# A minibinder at a strand edge of a Plasmodium MATH domain

The starting design was an 88-residue minibinder that laid its fifth strand alongside a strand of its target, the MATH domain of the Plasmodium falciparum MATH and LRR domain-containing protein PFE0570w. All structures and binding effects here were computed, and confirming them would take experiments.

Target sequence: NGKIELYIPNFWRSIKSVNEIKSLTGNYYDFYYKVLVHPRGNSNDDNYMSAYLEVIKQDFYPSEWVFPNVHFQLTVHNFKNRKNSISSASCWSFTNNSLSRGWQKMISHSKINKVSGFLDESGGLLIKGKV

Starting binder: MRVVLIEVRTASGAVYYLDYRRRSNRAVRRLIRKLRRSGEPFEVRLFVRDPETGELEPQPAFFFFRNDLEDFRRFLRALERMGVRFVD

Binder Phe62 and Phe64 formed backbone hydrogen bonds with target Val66 and Glu64, respectively. The preceding binder loop lay across target Tyr29, Asp30 and Phe67, while binder Phe63 and the second helix covered a hydrophobic patch formed by target Phe60 and Pro62. Each round altered the best design so far.

## Round 1: F63Y

F63Y, in the pairing strand, ranked lower than the start and was dropped. The phenylalanine had nestled among target Phe60, Tyr61, Pro62 and Trp65. Tyrosine added only a hydroxyl, but the variant could not be placed reliably, leaving the cause unclear.

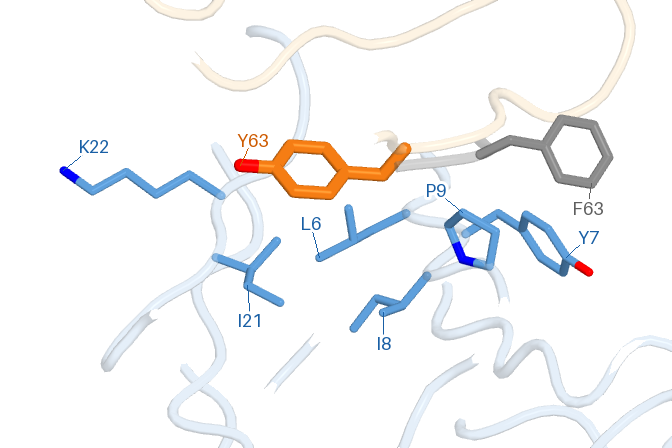
F63Y, with the old binder overlaid on the new pose, shows the old side chain in gray, the new in orange, and target residues including Tyr7, Ile8 and Ile21 in blue. Throughout, dashed lines are the polar contacts of just the one model drawn; some don't hold up in repeat predictions, and the text doesn't count them.

## Round 2: V48F+D71E

Combining V48F in the third strand with D71E in the second helix was predicted to weaken binding. Binder Val48 had lacked a steady partner, and Asp71 had only grazed target Pro62. The new arrangement was uncertain, neither substitution could be blamed individually, and the start was retained.

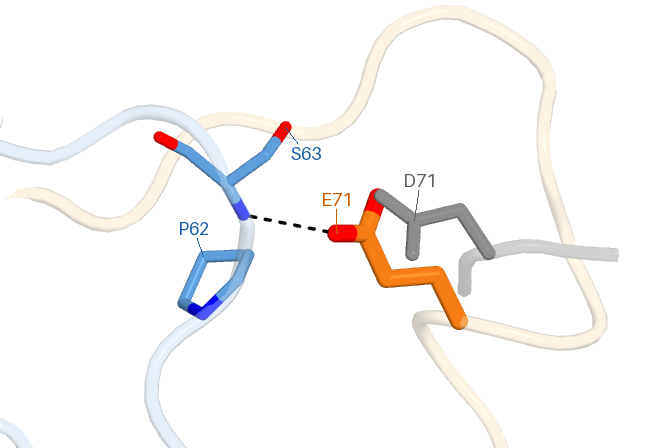
D71E beside target Pro62 and Ser63.

## Round 3: F62I+F63Y

With F62I+F63Y in the pairing strand, the modelled interaction got stronger, and both were carried forward. Binder Ile62 kept the backbone bond to target Val66 but lost contact with Pro68. Binder Tyr63 preserved the ring's packing and added a hydrogen bond to target Asp30. Since F63Y alone had ranked lower, the tyrosine apparently depended on its neighbor, perhaps because β-branched isoleucine favors an extended strand.

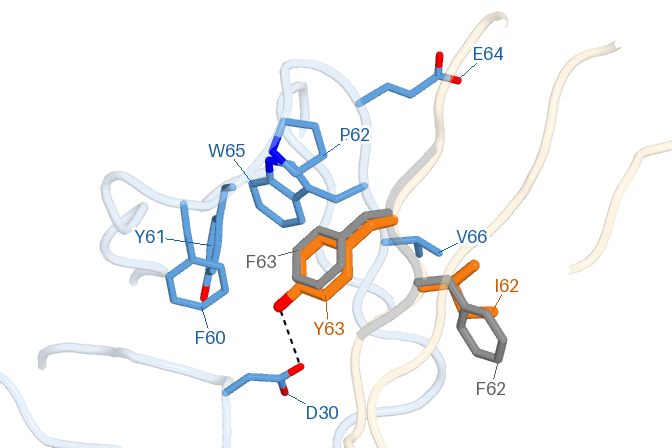
F62I+F63Y among target residues including Asp30, Phe60, Trp65 and Val66.

## Round 4: V48F

V48F alone ranked far lower than the best design so far. Binder Val48, in the third strand, had by now come to rest against target Tyr29. A larger ring may have fitted poorly in this version of the interface, but no dependable structure emerged to show it.

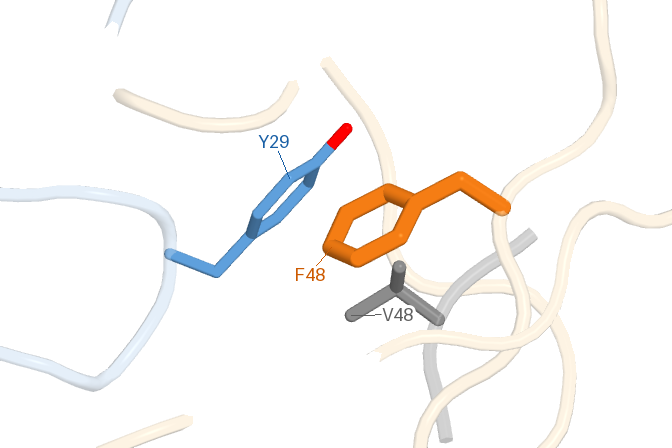
V48F beside target Tyr29.

## Round 5: F65S

The strand substitution F65S was predicted to weaken binding greatly. Binder Phe65 had lain against target Pro62, and the serine variant had no trustworthy placement. Aromatic rings pack well against proline, so a small polar replacement plausibly removed useful surface, although it could also have unsettled the binder's fold.

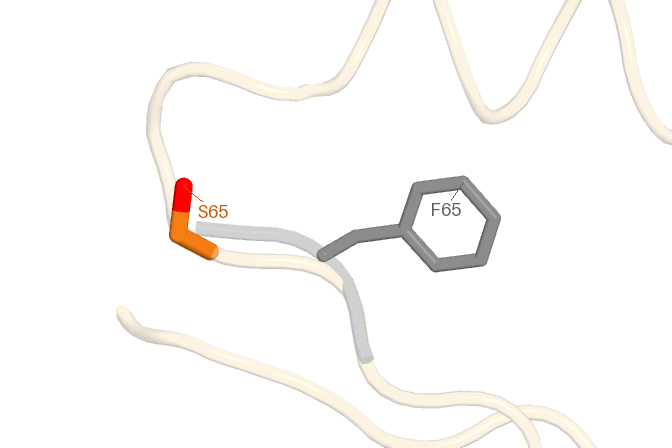
F65S, with the old binder overlaid on the new pose.

## Round 6: F64H

F64H, in the same strand, made the modelled interaction weaker. Histidine kept the backbone bond to target Glu64 and contact with Trp65, but both it and binder Ile62 lost their packing against target Val66. The salt bridge from binder Arg66 to target Glu64 also disappeared. The paired strands seemed to benefit from a hydrophobic cover that the smaller, more polar ring supplied poorly.

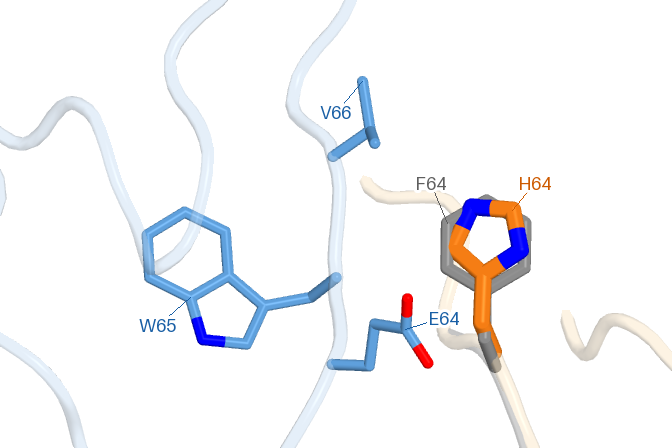
F64H with target Glu64, Trp65 and Val66.

## Round 7: D71K+D88L

D71K+D88L left the ranking essentially unchanged and was not adopted. On the binder's second helix, Lys71 merely brushed target Ser63, and the terminal position 88 had no steady partner before or after. Such marginal involvement may explain why even a charge reversal mattered little.

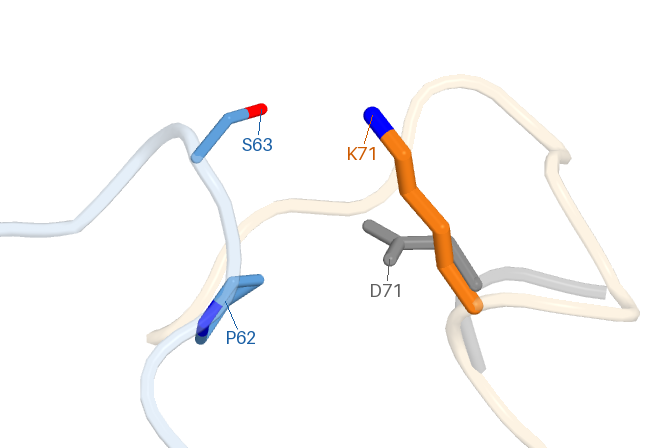
D71K near target Pro62 and Ser63.

## Round 8: D71E+M82R

D71E+M82R, both on the second helix, ranked far higher and became the best design so far. Binder Glu71, one methylene longer than aspartate, lay against target Pro62 and hydrogen-bonded to the backbone and side chain of Ser63. Binder Met82 had touched only target Phe60. Arginine kept that contact and added hydrogen bonds to target Tyr32 and Gln58 and a salt bridge with Asp59. Either substitution, or both, could have supplied the gain.

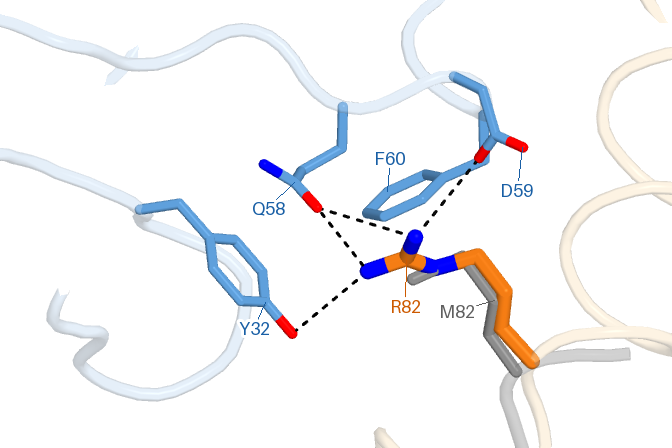
M82R with target Tyr32, Gln58, Asp59 and Phe60.

## Round 9: R82Q

After R82Q on that helix, predicted binding was about the same, and arginine stayed. Glutamine retained contact with target Phe60 but lost the polar network, while the binder's tail gained contacts with target Asn27, Tyr29 and Asp30. Either these compensated, or the arginine's network contributed less than its appearance suggested.

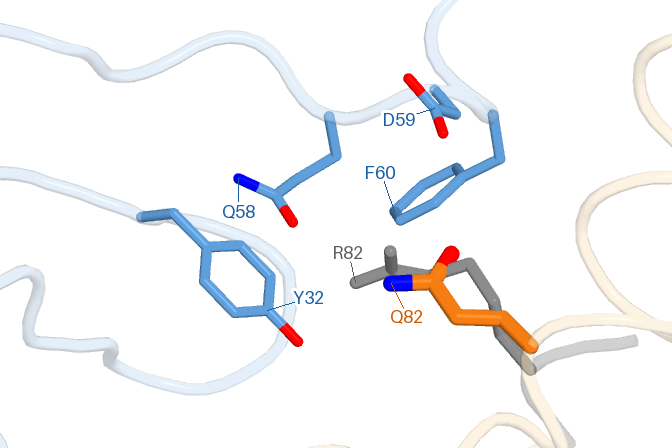
R82Q with target Tyr32, Gln58, Asp59 and Phe60.

## Round 10: Q59W

Q59W, in the loop before the pairing strand, made the modelled interaction much weaker. Tryptophan touched target Tyr29 and Asp30, as glutamine had. Elsewhere, however, binder Pro60 left target Tyr28, binder Tyr63 left target Phe60, and binder Glu71 lost a hydrogen bond to target Ser63. Accommodating the bulky indole may have shifted the wider interface.

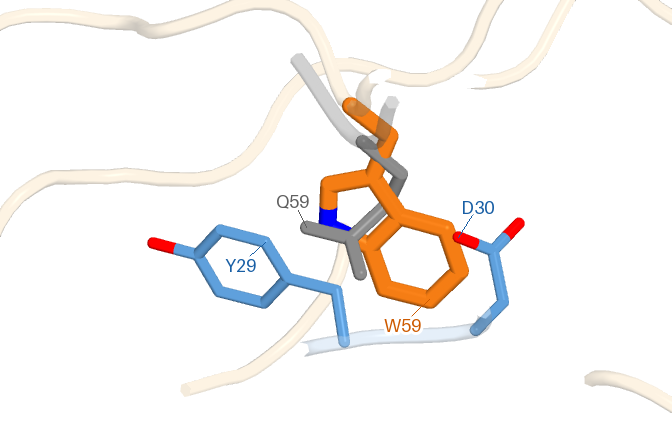
Q59W beside target Tyr29 and Asp30.

## Round 11: Y63H+R82K

The strand and helix pair Y63H+R82K ranked lower. Histidine stayed against target Tyr61 and Pro62 but lost Phe60, Trp65 and the hydrogen bond to Asp30. Lysine kept only target Phe60. Because glutamine had shed the same partners at binder position 82 without penalty, histidine was the likelier cause, though it was not tested alone.

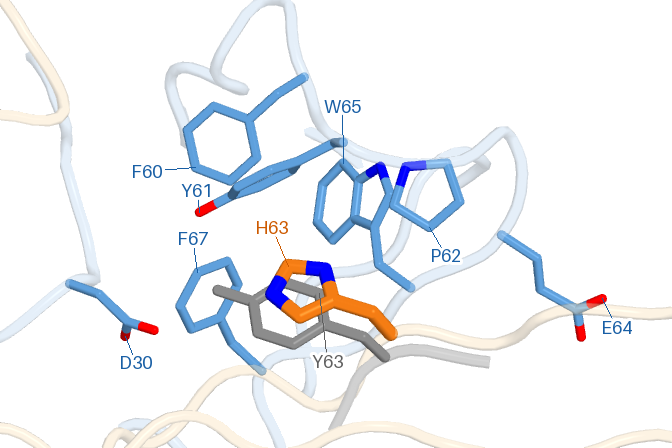
Y63H among target residues including Asp30, Phe60, Tyr61, Pro62 and Trp65.

## Round 12: Y63M

Y63M ranked level with the best design so far, so the strand kept its tyrosine. Methionine touched target Phe60 and Pro62 but gave up Tyr61, Trp65 and Asp30, which bonded instead to the backbone of binder Ala61. Covering the hydrophobic patch may therefore have mattered more than having a hydroxyl.

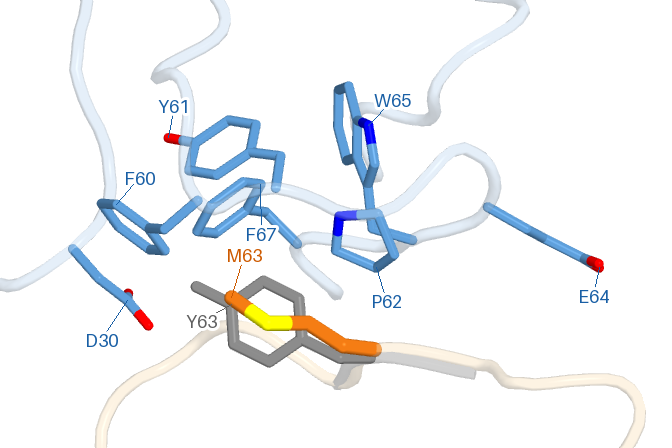
Y63M among target residues including Asp30, Phe60 and Pro62.

## Round 13: M1I

At the binder's amino terminus, M1I made no appreciable difference to predicted binding and was set aside. Methionine had skimmed target Asp30, whereas isoleucine settled against both Asp30 and Phe60. Binder Arg82 meanwhile lost its packing against target Gln58, possibly offsetting the added contact.

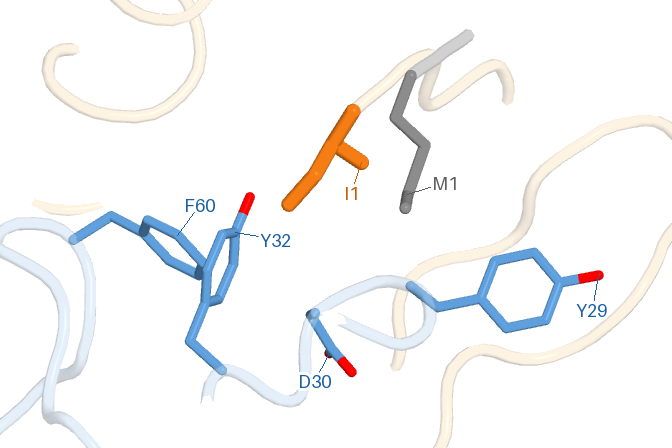
M1I with target Tyr29, Asp30, Tyr32 and Phe60.

## Round 14: R81Y

The ranking held steady with R81Y, on the second helix, and it was not kept. Arginine had made only glancing contact with target Asp59, and tyrosine found no consistent partner, as might be expected at the rim of an interface.

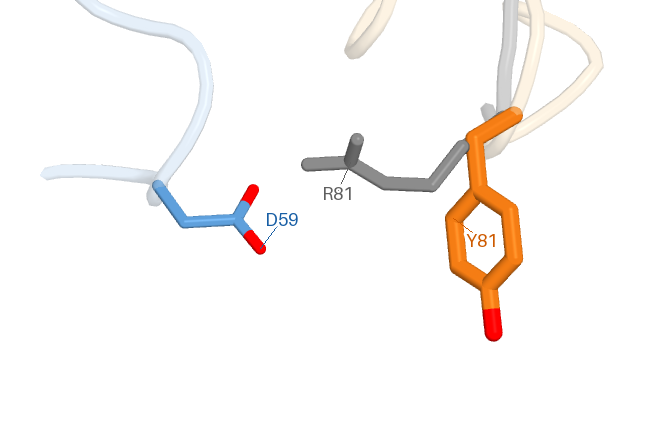
R81Y near target Asp59.

## Round 15: Q59R

The loop substitution Q59R was predicted to weaken binding. Arginine preserved glutamine's contact with target Tyr29 and formed a salt bridge with Asp30, but binder Val48 and Pro60 both left target Tyr29, and the proline also left target Tyr28. The new charge pair apparently did not repay the disturbed packing.

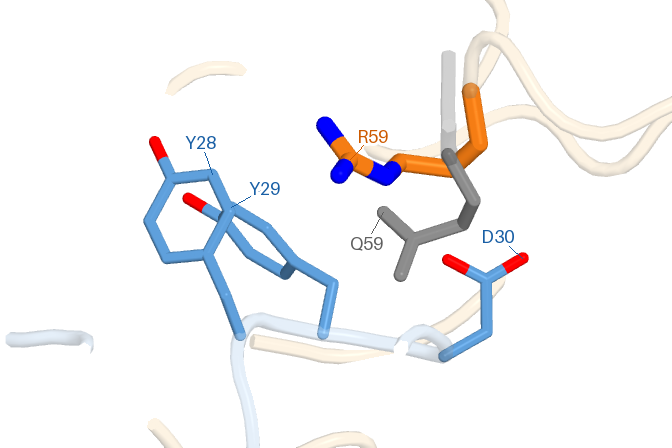
Q59R with target Tyr28, Tyr29 and Asp30.

## Round 16: S24R+R85E

S24R+R85E left the modelled interaction much as it was, and neither was retained. Binder position 24, in the first helix, had no steady target contact either way. Binder Glu85, in the tail, gained a backbone hydrogen bond to target Tyr32, and its neighbors also found partners. The contacts did not explain the lack of benefit.

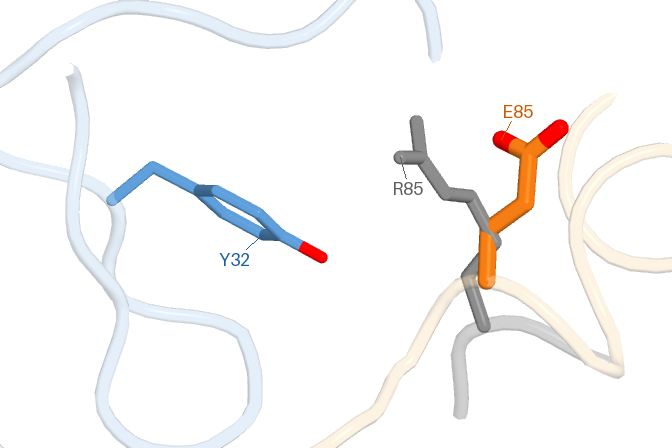
R85E beside target Tyr32.

## Round 17: A61G

A61G, just before the pairing strand, ranked higher and was carried forward. Alanine had touched target Phe67, whereas glycine made a backbone hydrogen bond to target Asp30. Binder Tyr63 now reached target Phe67, and binder Ile62 reached target Pro68. Alanine had formed the same hydrogen bond in several variants, so the benefit may have come from glycine's backbone freedom letting the strand settle.

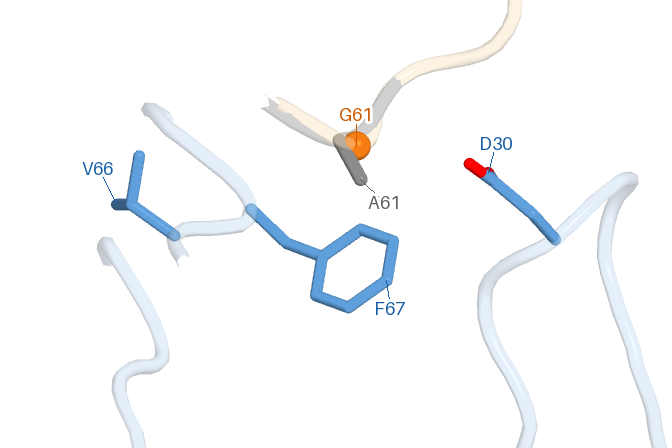
A61G with target Asp30, Val66 and Phe67.

## Round 18: V48Y+Q59R

With V48Y in the third strand and Q59R in the loop, the modelled interaction got weaker. Binder Tyr48 gave up valine's contact with target Tyr29 and scarcely reached Asp30. Binder Arg59 hydrogen-bonded to target Tyr29 but lost glutamine's hold on target Asp30, including a bond to its backbone. This echoed round 15, although the two substitutions could not be separated here.

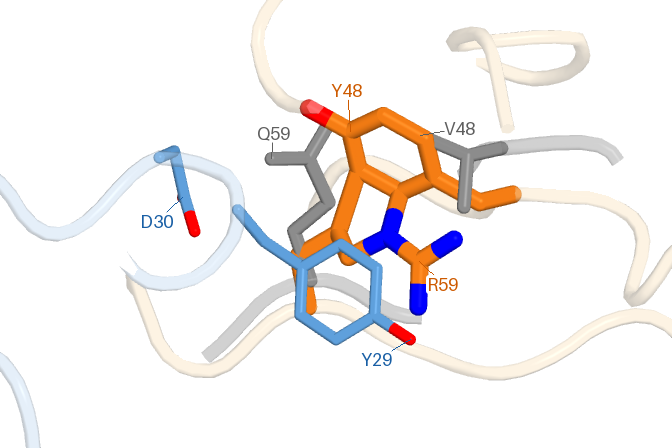
V48Y+Q59R beside target Tyr29 and Asp30.

## Round 19: V48F

V48F, tried again in the third strand, ranked slightly higher and was kept. Phenylalanine met target Tyr29, as valine had, while binder Pro60 exchanged contact with target Tyr29 for Phe31. The same substitution had ranked far lower in round 4, so some combination of D71E, M82R and A61G presumably helped accommodate the ring.

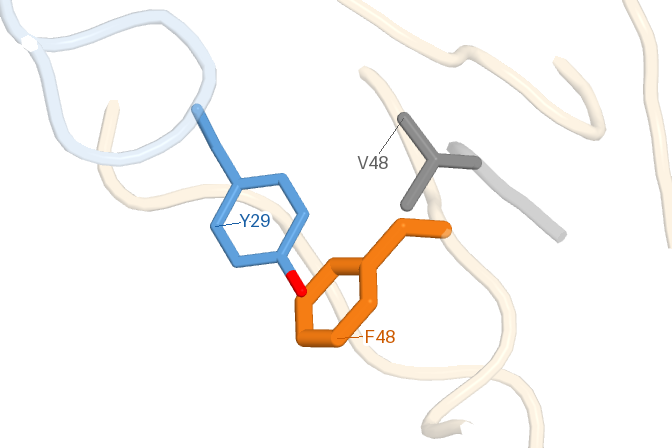
V48F with target Tyr29.

## What the target favors

The best design overall came from round 19 and carried V48F+A61G+F62I+F63Y+D71E+M82R. It ranked far higher than the start, and its interface was predicted with confidence.

Final binder: MRVVLIEVRTASGAVYYLDYRRRSNRAVRRLIRKLRRSGEPFEVRLFFRDPETGELEPQPGIYFFRNDLEEFRRFLRALERRGVRFVD

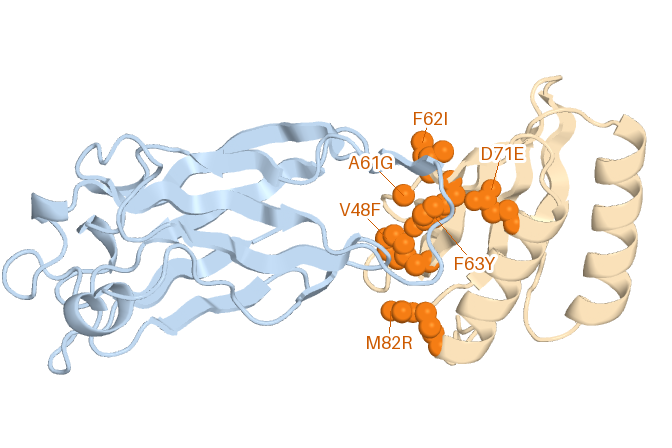
The final complex, with the target in pale blue, the binder in pale orange and side chains that differ from the start as orange spheres.

The predictions favored a binder strand paired through positions 62 and 64 with target Val66 and Glu64, and lined with hydrophobic side chains: isoleucine at 62, phenylalanine at 64 and 65, and tyrosine at 63, where methionine did about as well. Binder Phe75, Ala78 and Leu79 completed the cover over target Phe60 and Pro62. On either side of that patch, the favored combination was glutamate at binder position 71, reaching target Ser63, with arginine or glutamine at 82.

Near target Tyr29 and Asp30, the models preferred glutamine at binder position 59 and glycine at 61, with phenylalanine at 48 helping slightly only once the other substitutions were present. They disfavored tryptophan or arginine at binder position 59, histidine at 64, serine at 65 and probably histidine at 63. Extra contacts at the binder's ends brought no clear predicted gain, and a new salt bridge was a poor trade when the surrounding packing was lost.